Mutating a nanobody against a sliding clamp

The starting design was a 126-residue nanobody seated against a mostly helical face of its target, the DNA polymerase sliding clamp from Thermoprotei (possibly just one domain of it). All structures and binding effects described here were computed, not measured.

Target sequence: MTVKCEAYLVEEALQSIKNALLKYLQASCKRVLAMVRLTGQRRVRIDFYGLYNYYEGTESFPRFIDAYSYAVQCTSLDTVSQVLGGVVSEGGESGYQLVLSIERFEDVCREVSIQSEEQS

Starting nanobody: QVQLVESGGGLVQAGGSLRLSCAASGRTFSVNGVGWFRQAPGKEREIVGAINLLLDKTYYADSVRGRVTISRDYAQNTVYLQMNSLKPEDTAVYYCAAGRRADGDALLSPKNYDYWGQGTQVTVSS

Co-folded model of the target and the binder:
Amino acid sequence: MTVKCEAYLVEEALQSIKNALLKYLQASCKRVLAMVRLTGQRRVRIDFYGLYNYYEGTESFPRFIDAYSYAVQCTSLDTVSQVLGGVVSEGGESGYQLVLSIERFEDVCREVSIQSEEQS
Amino acid sequence: QVQLVESGGGLVQAGGSLRLSCAASGRTFSVNGVGWFRQAPGKEREIVGAINLLLDKTYYADSVRGRVTISRDYAQNTVYLQMNSLKPEDTAVYYCAAGRRADGDALLSPKNYDYWGQGTQVTVSS
């Protein structure tokens, strides 16, 4: 099956899934960092179900999985992983999860927490 | 390990425009900020502008404000510097740099960047 890949749709798909991750982090960072520090975990795993709740649909991509699937097909899993800042792997309840190092997670959380205060 | 390659430099007459590109490859998932710097002969390297890649927030030096725009392409892993209304004073070697920190203070300081391109020459004739 061949999907017609348009550059502007690829950028829209990648931006929309990244935005969902950032919104998830805005809501979850303090809680998750506290748990990671308490348990000593070196990796943070985010089930895609968590991202779905923060996804703002677009006309082209009404659901997170629509944008994700288009982005992977039109670029690569490596490209999508780089945009999200982690590794996408199979697992979890949704069948997909994003795995980030604790260092990356801390970096993103720092920036998101600063910007959310400035924007509200 | 991140590799950066600048392109798009060249000779242009005053008042003209150029778009510089900074293409990144390698382990780029840890790169959170990209800065554009320039160095004219006999001068210190100076900031032109930078982008926080997490939030797509841009910063510009006063000397170029209103004349340059930084943007990025997610799929190409590339950051652009669009320069308009070029002046002879803009003649320099332009470098892109990438680093882990993305806060405003870090983005403006060359010491906070871990990876540097080899530069592209921009020459603006009068």

Residues are numbered sequentially along each chain, not by an antibody scheme. In the starting pose, CDR1 hydrogen-bonded to target R104. CDR2 met target K18 through its backbone and laid side chains against V108, E111 and Q115. In CDR3, the binder's R100 formed a salt bridge with target D107. The framework took part too, with Y74 resting on target E11, L14, Q15, K18 and V83. Each variant below was made from the current lead, the best design up to that point, and compared with it.

The first mutation was N32→D in CDR1, where the asparagine hydrogen-bonded to target R104. Per the model, it probably impaired recognition of the target. No reliable pose emerged. An acid might seem a natural partner for arginine, but target D107 also lay nearby and may have repelled it. The starting design remained the lead.

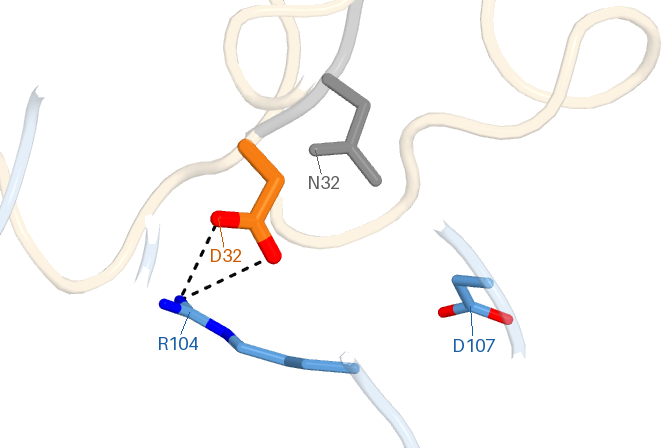
N32→D beside target R104 and D107, with the old side chain gray, the new one orange and target residues blue. Here and below, any dashes link polar atoms that lie close in one sampled model; the description keeps to bonds found in a majority of the models.

N52→F + D103→R changed two loops at once. In CDR2, N52 only grazed target E111, while D103 in CDR3 sat near that same residue, acid facing acid. This variant was predicted to be a far stronger binder, and it became the current lead. F52 packed against target V108 and E111, and R103 lay along target D107 and R110, forming a salt bridge with D107. CDR1 also gained hydrogen bonds. Covering a nonpolar patch and replacing a repulsion with an attraction both plausibly helped, though this variant could not apportion the credit.

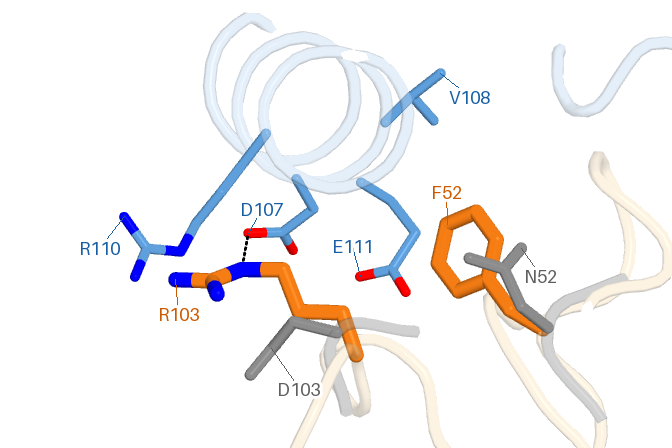
N52→F + D103→R with target D107, V108, R110 and E111.

V31→E altered a CDR1 residue whose backbone hydrogen-bonded to target R104. Predicted affinity fell sharply, and the model could not place the binder with confidence. Glutamate has the same backbone groups, so the cause may have been a longer, charged side chain disturbing the loop.

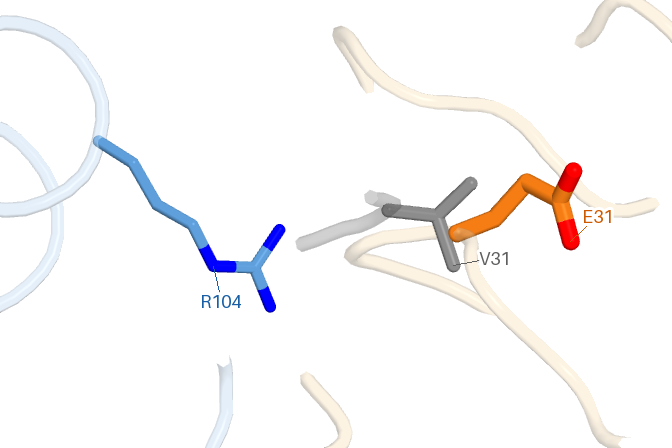
V31→E near target R104.

K57→S shortened a CDR2 lysine that formed a salt bridge with target E118. The variant was modelled as a much weaker binder than the lead, again without a dependable pose. Serine has neither the charge nor the reach of lysine, which suggested that the bridge helped hold the loop in place.

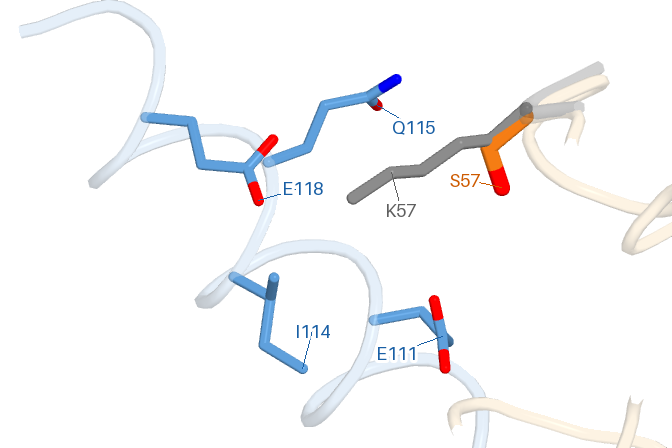
K57→S with target E111, I114, Q115 and E118.

L55→I swapped one isomer for another at a CDR2 position touching target L22, E111, V112 and Q115. Binding was expected to decrease. Isoleucine kept the same partners, but the binder's L54 shifted from target L84 to G85, F29 left target V87, and D56 lost its salt bridge to target K18. Branching closer to the backbone may have nudged the loop out of position.

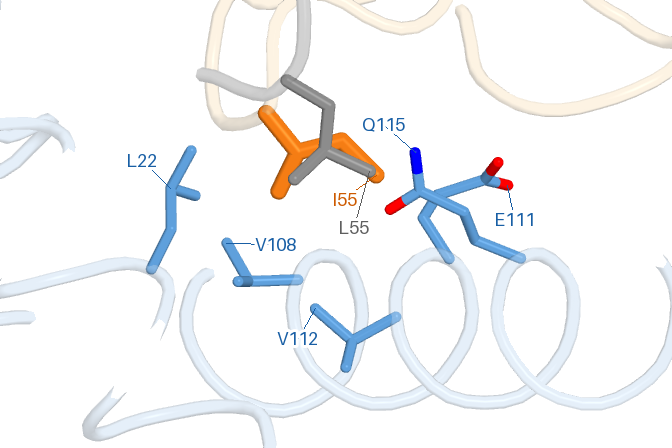
L55→I among target L22, V108, E111, V112 and Q115.

G104→S added a small side chain in CDR3, where the glycine backbone hydrogen-bonded to target E111. Per the model, affinity probably stayed about the same, and the lead was unchanged. Serine kept that bond and added its own to E111, but CDR1 lost hydrogen bonds and F52 came off target V108. The gains and losses may have cancelled.

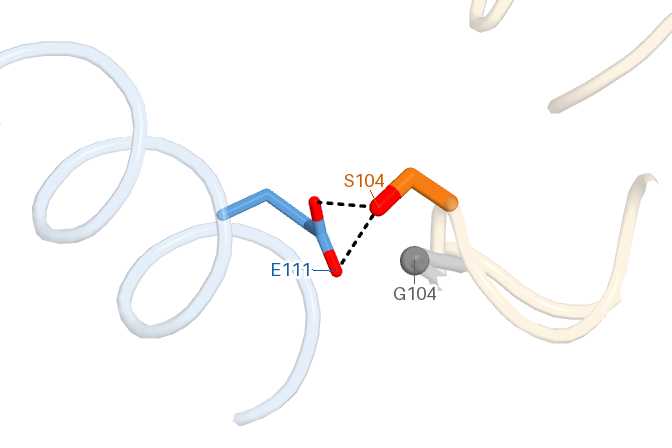
G104→S beside target E111.

G104→K put a long, positive side chain on the same glycine, with its backbone bond to target E111. The model indicated that this probably impaired recognition. Lysine formed no salt bridge and hardly reached E111 at all, and the backbone bond disappeared. Together with the serine result, this suggested a position that accommodated only small residues.

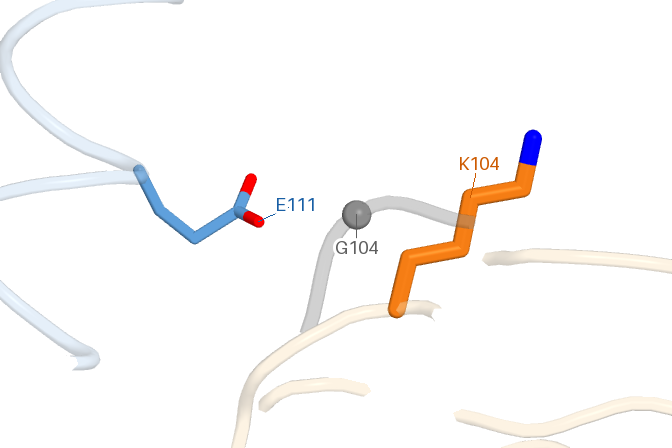
G104→K beside target E111.

T28→N changed a CDR1 residue that just brushed target Q82. The variant was predicted to bind more strongly and took over as the current lead. N28 itself made no consistent contact. Elsewhere, the binder's R103 gained packing and a salt bridge with target E111, while F29 and N77 lost contacts. Any benefit was presumably indirect, since the contacts at the mutated position did not explain it.

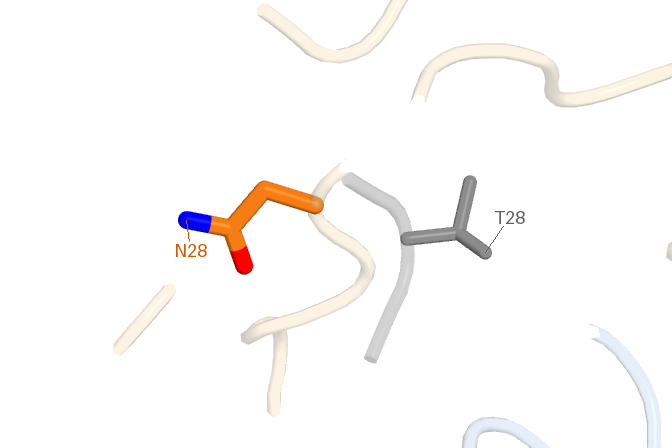
T28→N, with no target residue close enough to be drawn.

L54→F + L55→H placed rings at neighboring CDR2 positions. L54 had packed on target L21, L84 and V108, with its backbone bonded to K18, and L55 had lain against target E111, V112 and Q115. Computed affinity weakened greatly. F54 reached target L21, L22, L25, V108 and V112 but lost the K18 bond, and H55 touched only E111. In CDR3, R101 lost its salt bridge to target D107. The rings may have been too bulky to let both loops sit properly, though either mutation could have been responsible.

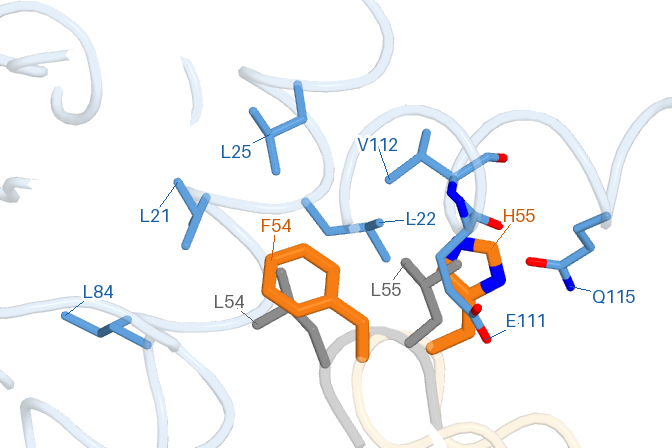
L54→F + L55→H with target L21, L22, L25, L84, E111, V112 and Q115.

R103→L replaced the CDR3 arginine that lay across target D107, R110 and E111 and formed a salt bridge with E111. The result was a far weaker binder in the model. Leucine still packed on D107 and E111 but could not pair with either acid. A positive charge apparently earned its place here, even with target R110 close by.

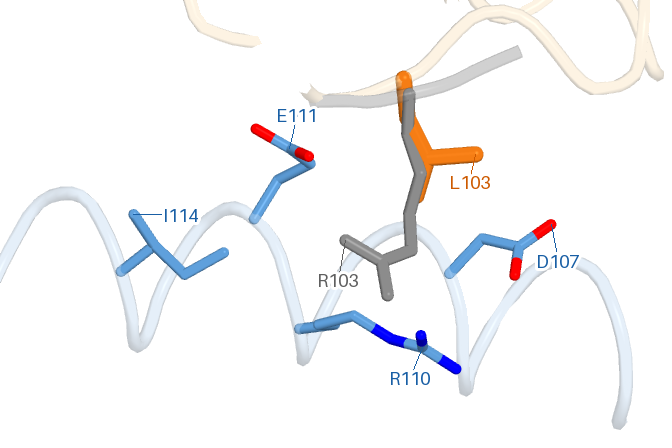
R103→L with target D107, R110, E111 and I114.

R101→N changed another CDR3 arginine, which rested on target E103 and formed a salt bridge with D107. Binding was expected to drop steeply. Asparagine found no lasting partner, and although the binder's R103 picked up a bridge to target D107, it lost packing on R110 and E111. This acidic stretch seemed to need both arginines.

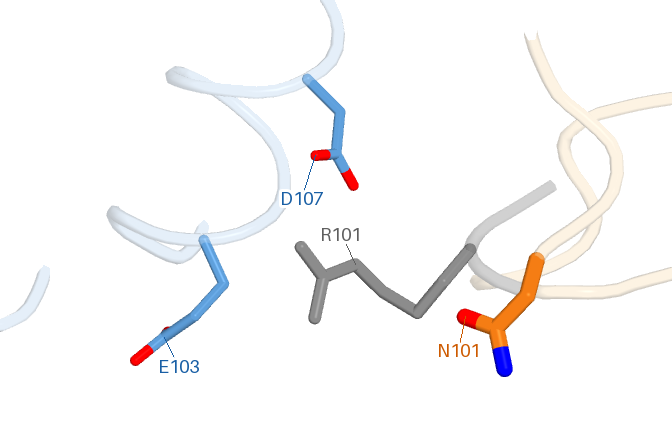
R101→N with target E103 and D107.

D56→P altered the CDR2 aspartate that formed a salt bridge with target K18. Per the model, it probably lowered affinity by a wide margin. The binder adopted a different pose, with the proline only skimming target T79. Proline both removes the charge and constrains the backbone, and either could have unseated the loop.

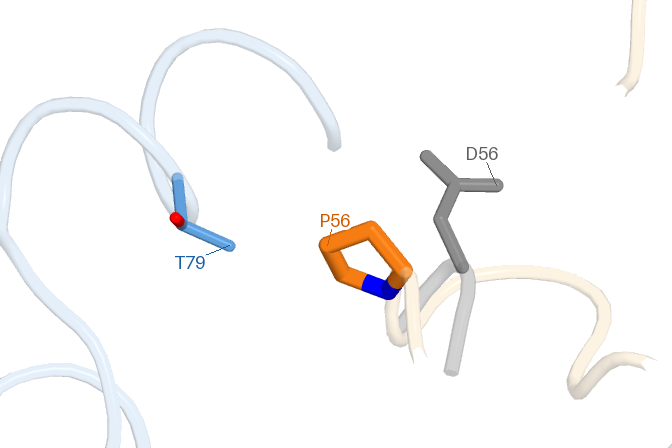
D56→P with target T79.

N32→K + F52→N combined a new CDR1 lysine with a return to the original residue at 52. N32 had hydrogen-bonded to target D107, and F52 had packed on target V108 and E111. The model suggested that recognition suffered. K32 formed a salt bridge with D107 and N52 hydrogen-bonded to E111, but position 52 no longer covered V108, and the binder's L54 and Y74 lost hydrogen bonds to target K18. The new polar contacts apparently did not repay those losses, though neither mutation could be blamed alone.

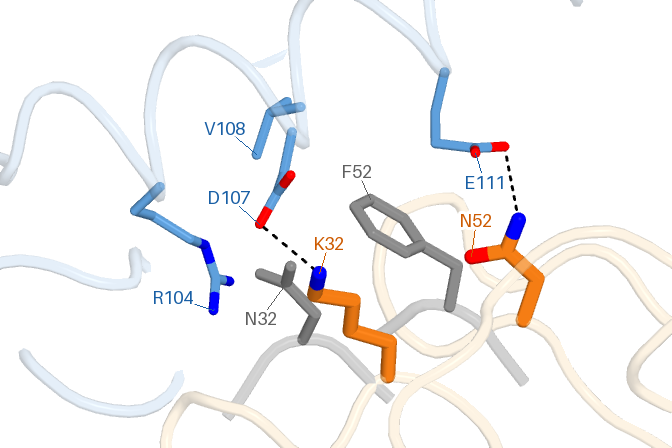
N32→K + F52→N with target R104, D107, V108 and E111.

L53→Q made a CDR2 side chain polar at a position that bonded to target K18 through its backbone. This variant was predicted to be a much weaker binder. The backbone bond survived, and the binder's R103 merely moved its salt bridge from target E111 to D107. These contacts did little to explain so large a loss, but leucine may have supported the shape of the loop.

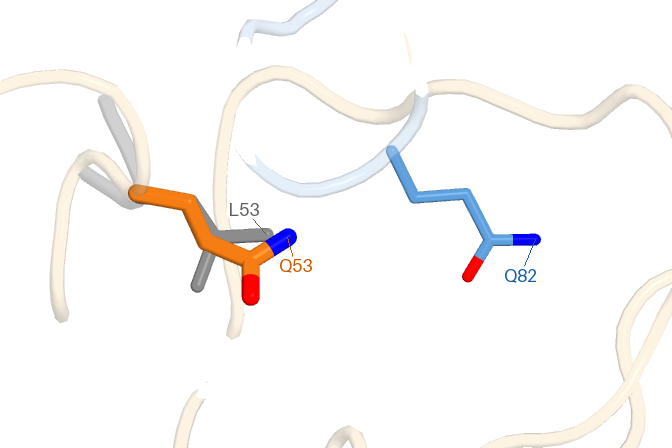
L53→Q near target Q82.

L54→F + L55→Y introduced aromatic side chains in place of the CDR2 leucines, which contacted target K18, L21, L84 and V108, and E111, V112 and Q115, respectively. Predicted affinity was severely weakened, and no trustworthy pose was found. As with the earlier pair of rings, crowding was a plausible cause.

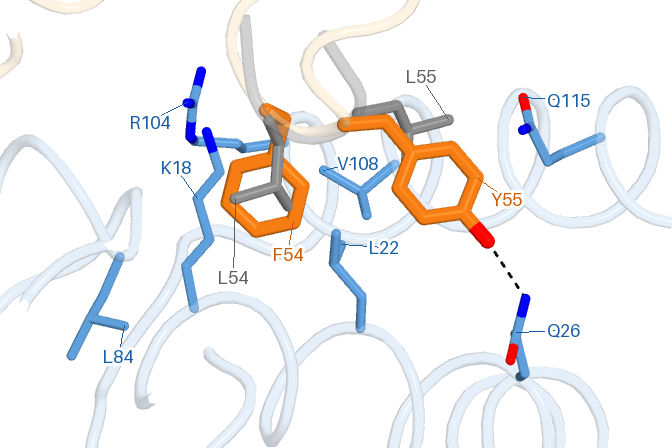
L54→F + L55→Y with target K18, L22, Q26, L84, R104, V108 and Q115.

L54→M changed only the leucine that packed on target L21, L84 and V108 and bonded to K18 through its backbone. The variant was modelled as a stronger binder and became the current lead. Methionine kept the K18 bond and packed on target L21, L22 and V108, while the binder's F29 regained contact with target V87 and R104. A flexible, unbranched side chain probably fitted this hydrophobic pocket without displacing the backbone.

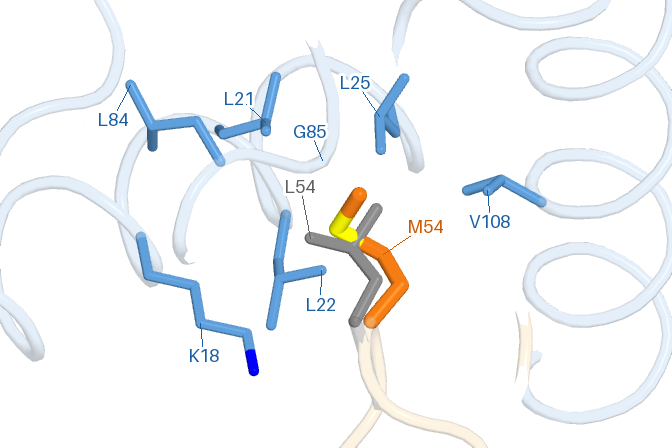
L54→M with target K18, L21, L22, L25, L84, G85 and V108.

R101→P revisited the CDR3 arginine, which now packed on target E103 and D107 and kept its salt bridge to D107. Binding was expected to decrease substantially. Proline made no stable contact, and the binder's R103 also lost its packing on target D107. Since asparagine had fared similarly, the missing long, positive side chain was the simplest explanation.

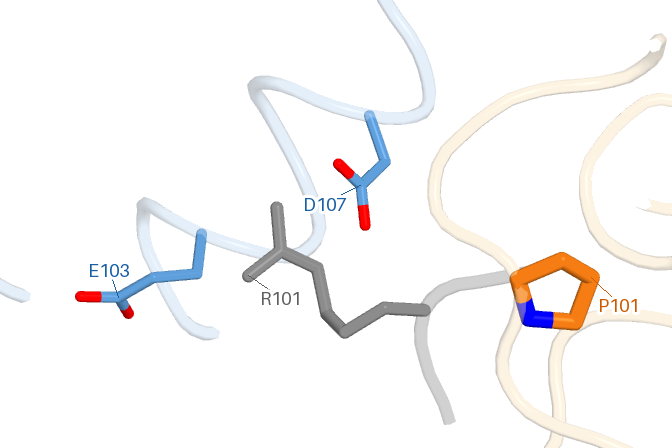
R101→P with target E103 and D107.

L55→Y + D56→L replaced both the CDR2 leucine lying on target E111, V112 and Q115 and the aspartate paired with target K18. Per the model, this probably lowered affinity greatly, and the pose became uncertain. Added bulk and a lost salt bridge were both consistent with earlier variants, but their effects could not be separated.

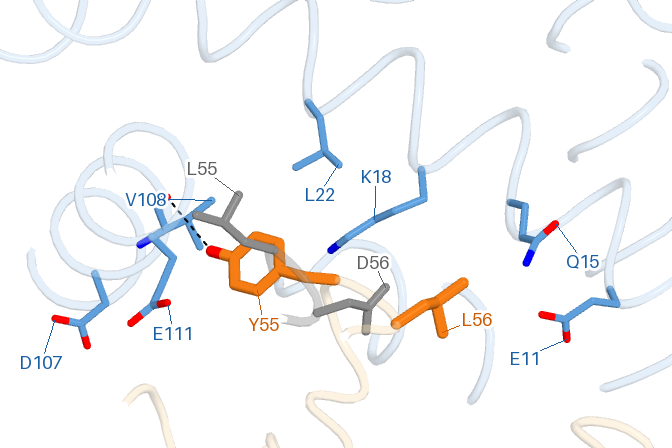
L55→Y + D56→L with target E11, Q15, K18, L22, D107, V108 and E111.

The best design overall was the L54→M variant, carrying T28→N + N52→F + L54→M + D103→R. It had a confidently modelled interface and was predicted to bind far better than the starting nanobody.

Final nanobody: QVQLVESGGGLVQAGGSLRLSCAASGRNFSVNGVGWFRQAPGKEREIVGAIFLMLDKTYYADSVRGRVTISRDYAQNTVYLQMNSLKPEDTAVYYCAAGRRARGDALLSPKNYDYWGQGTQVTVSS

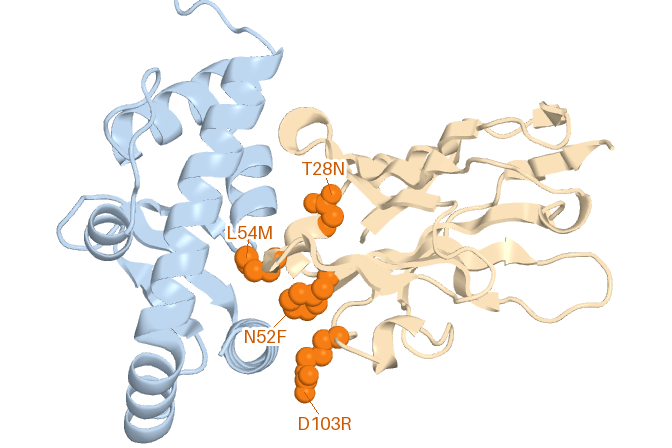
The final complex, with the target pale blue, the binder pale orange and the side chains that differ from the start shown as orange spheres.

For this target, the predictions favored a hydrophobic CDR2 flanked by complementary charges. The preferred binder had phenylalanine at 52 over target V108 and E111, leucine at 53, flexible methionine at 54 against target L21, L22 and V108, and leucine at 55 against target V112 and Q115. Beside these, binder D56 paired with target K18 and binder K57 with target E118. In CDR3, arginines at 101 and 103 suited the acidic run of target E103, D107 and E111. CDR1 did best with N28, V31 and N32, the latter two hydrogen-bonding to target R104. Framework Y74 sat against the target helix running from E11 to K18, although its importance was never tested by mutation.

The predictions argued against removing any of those binder charges, putting acids at 31 or 32, making 53 polar, placing rings at both 54 and 55, using isoleucine at 55, or adding a long side chain at 104. A new hydrogen bond or salt bridge was not enough to raise predicted affinity when contacts elsewhere were lost along the way.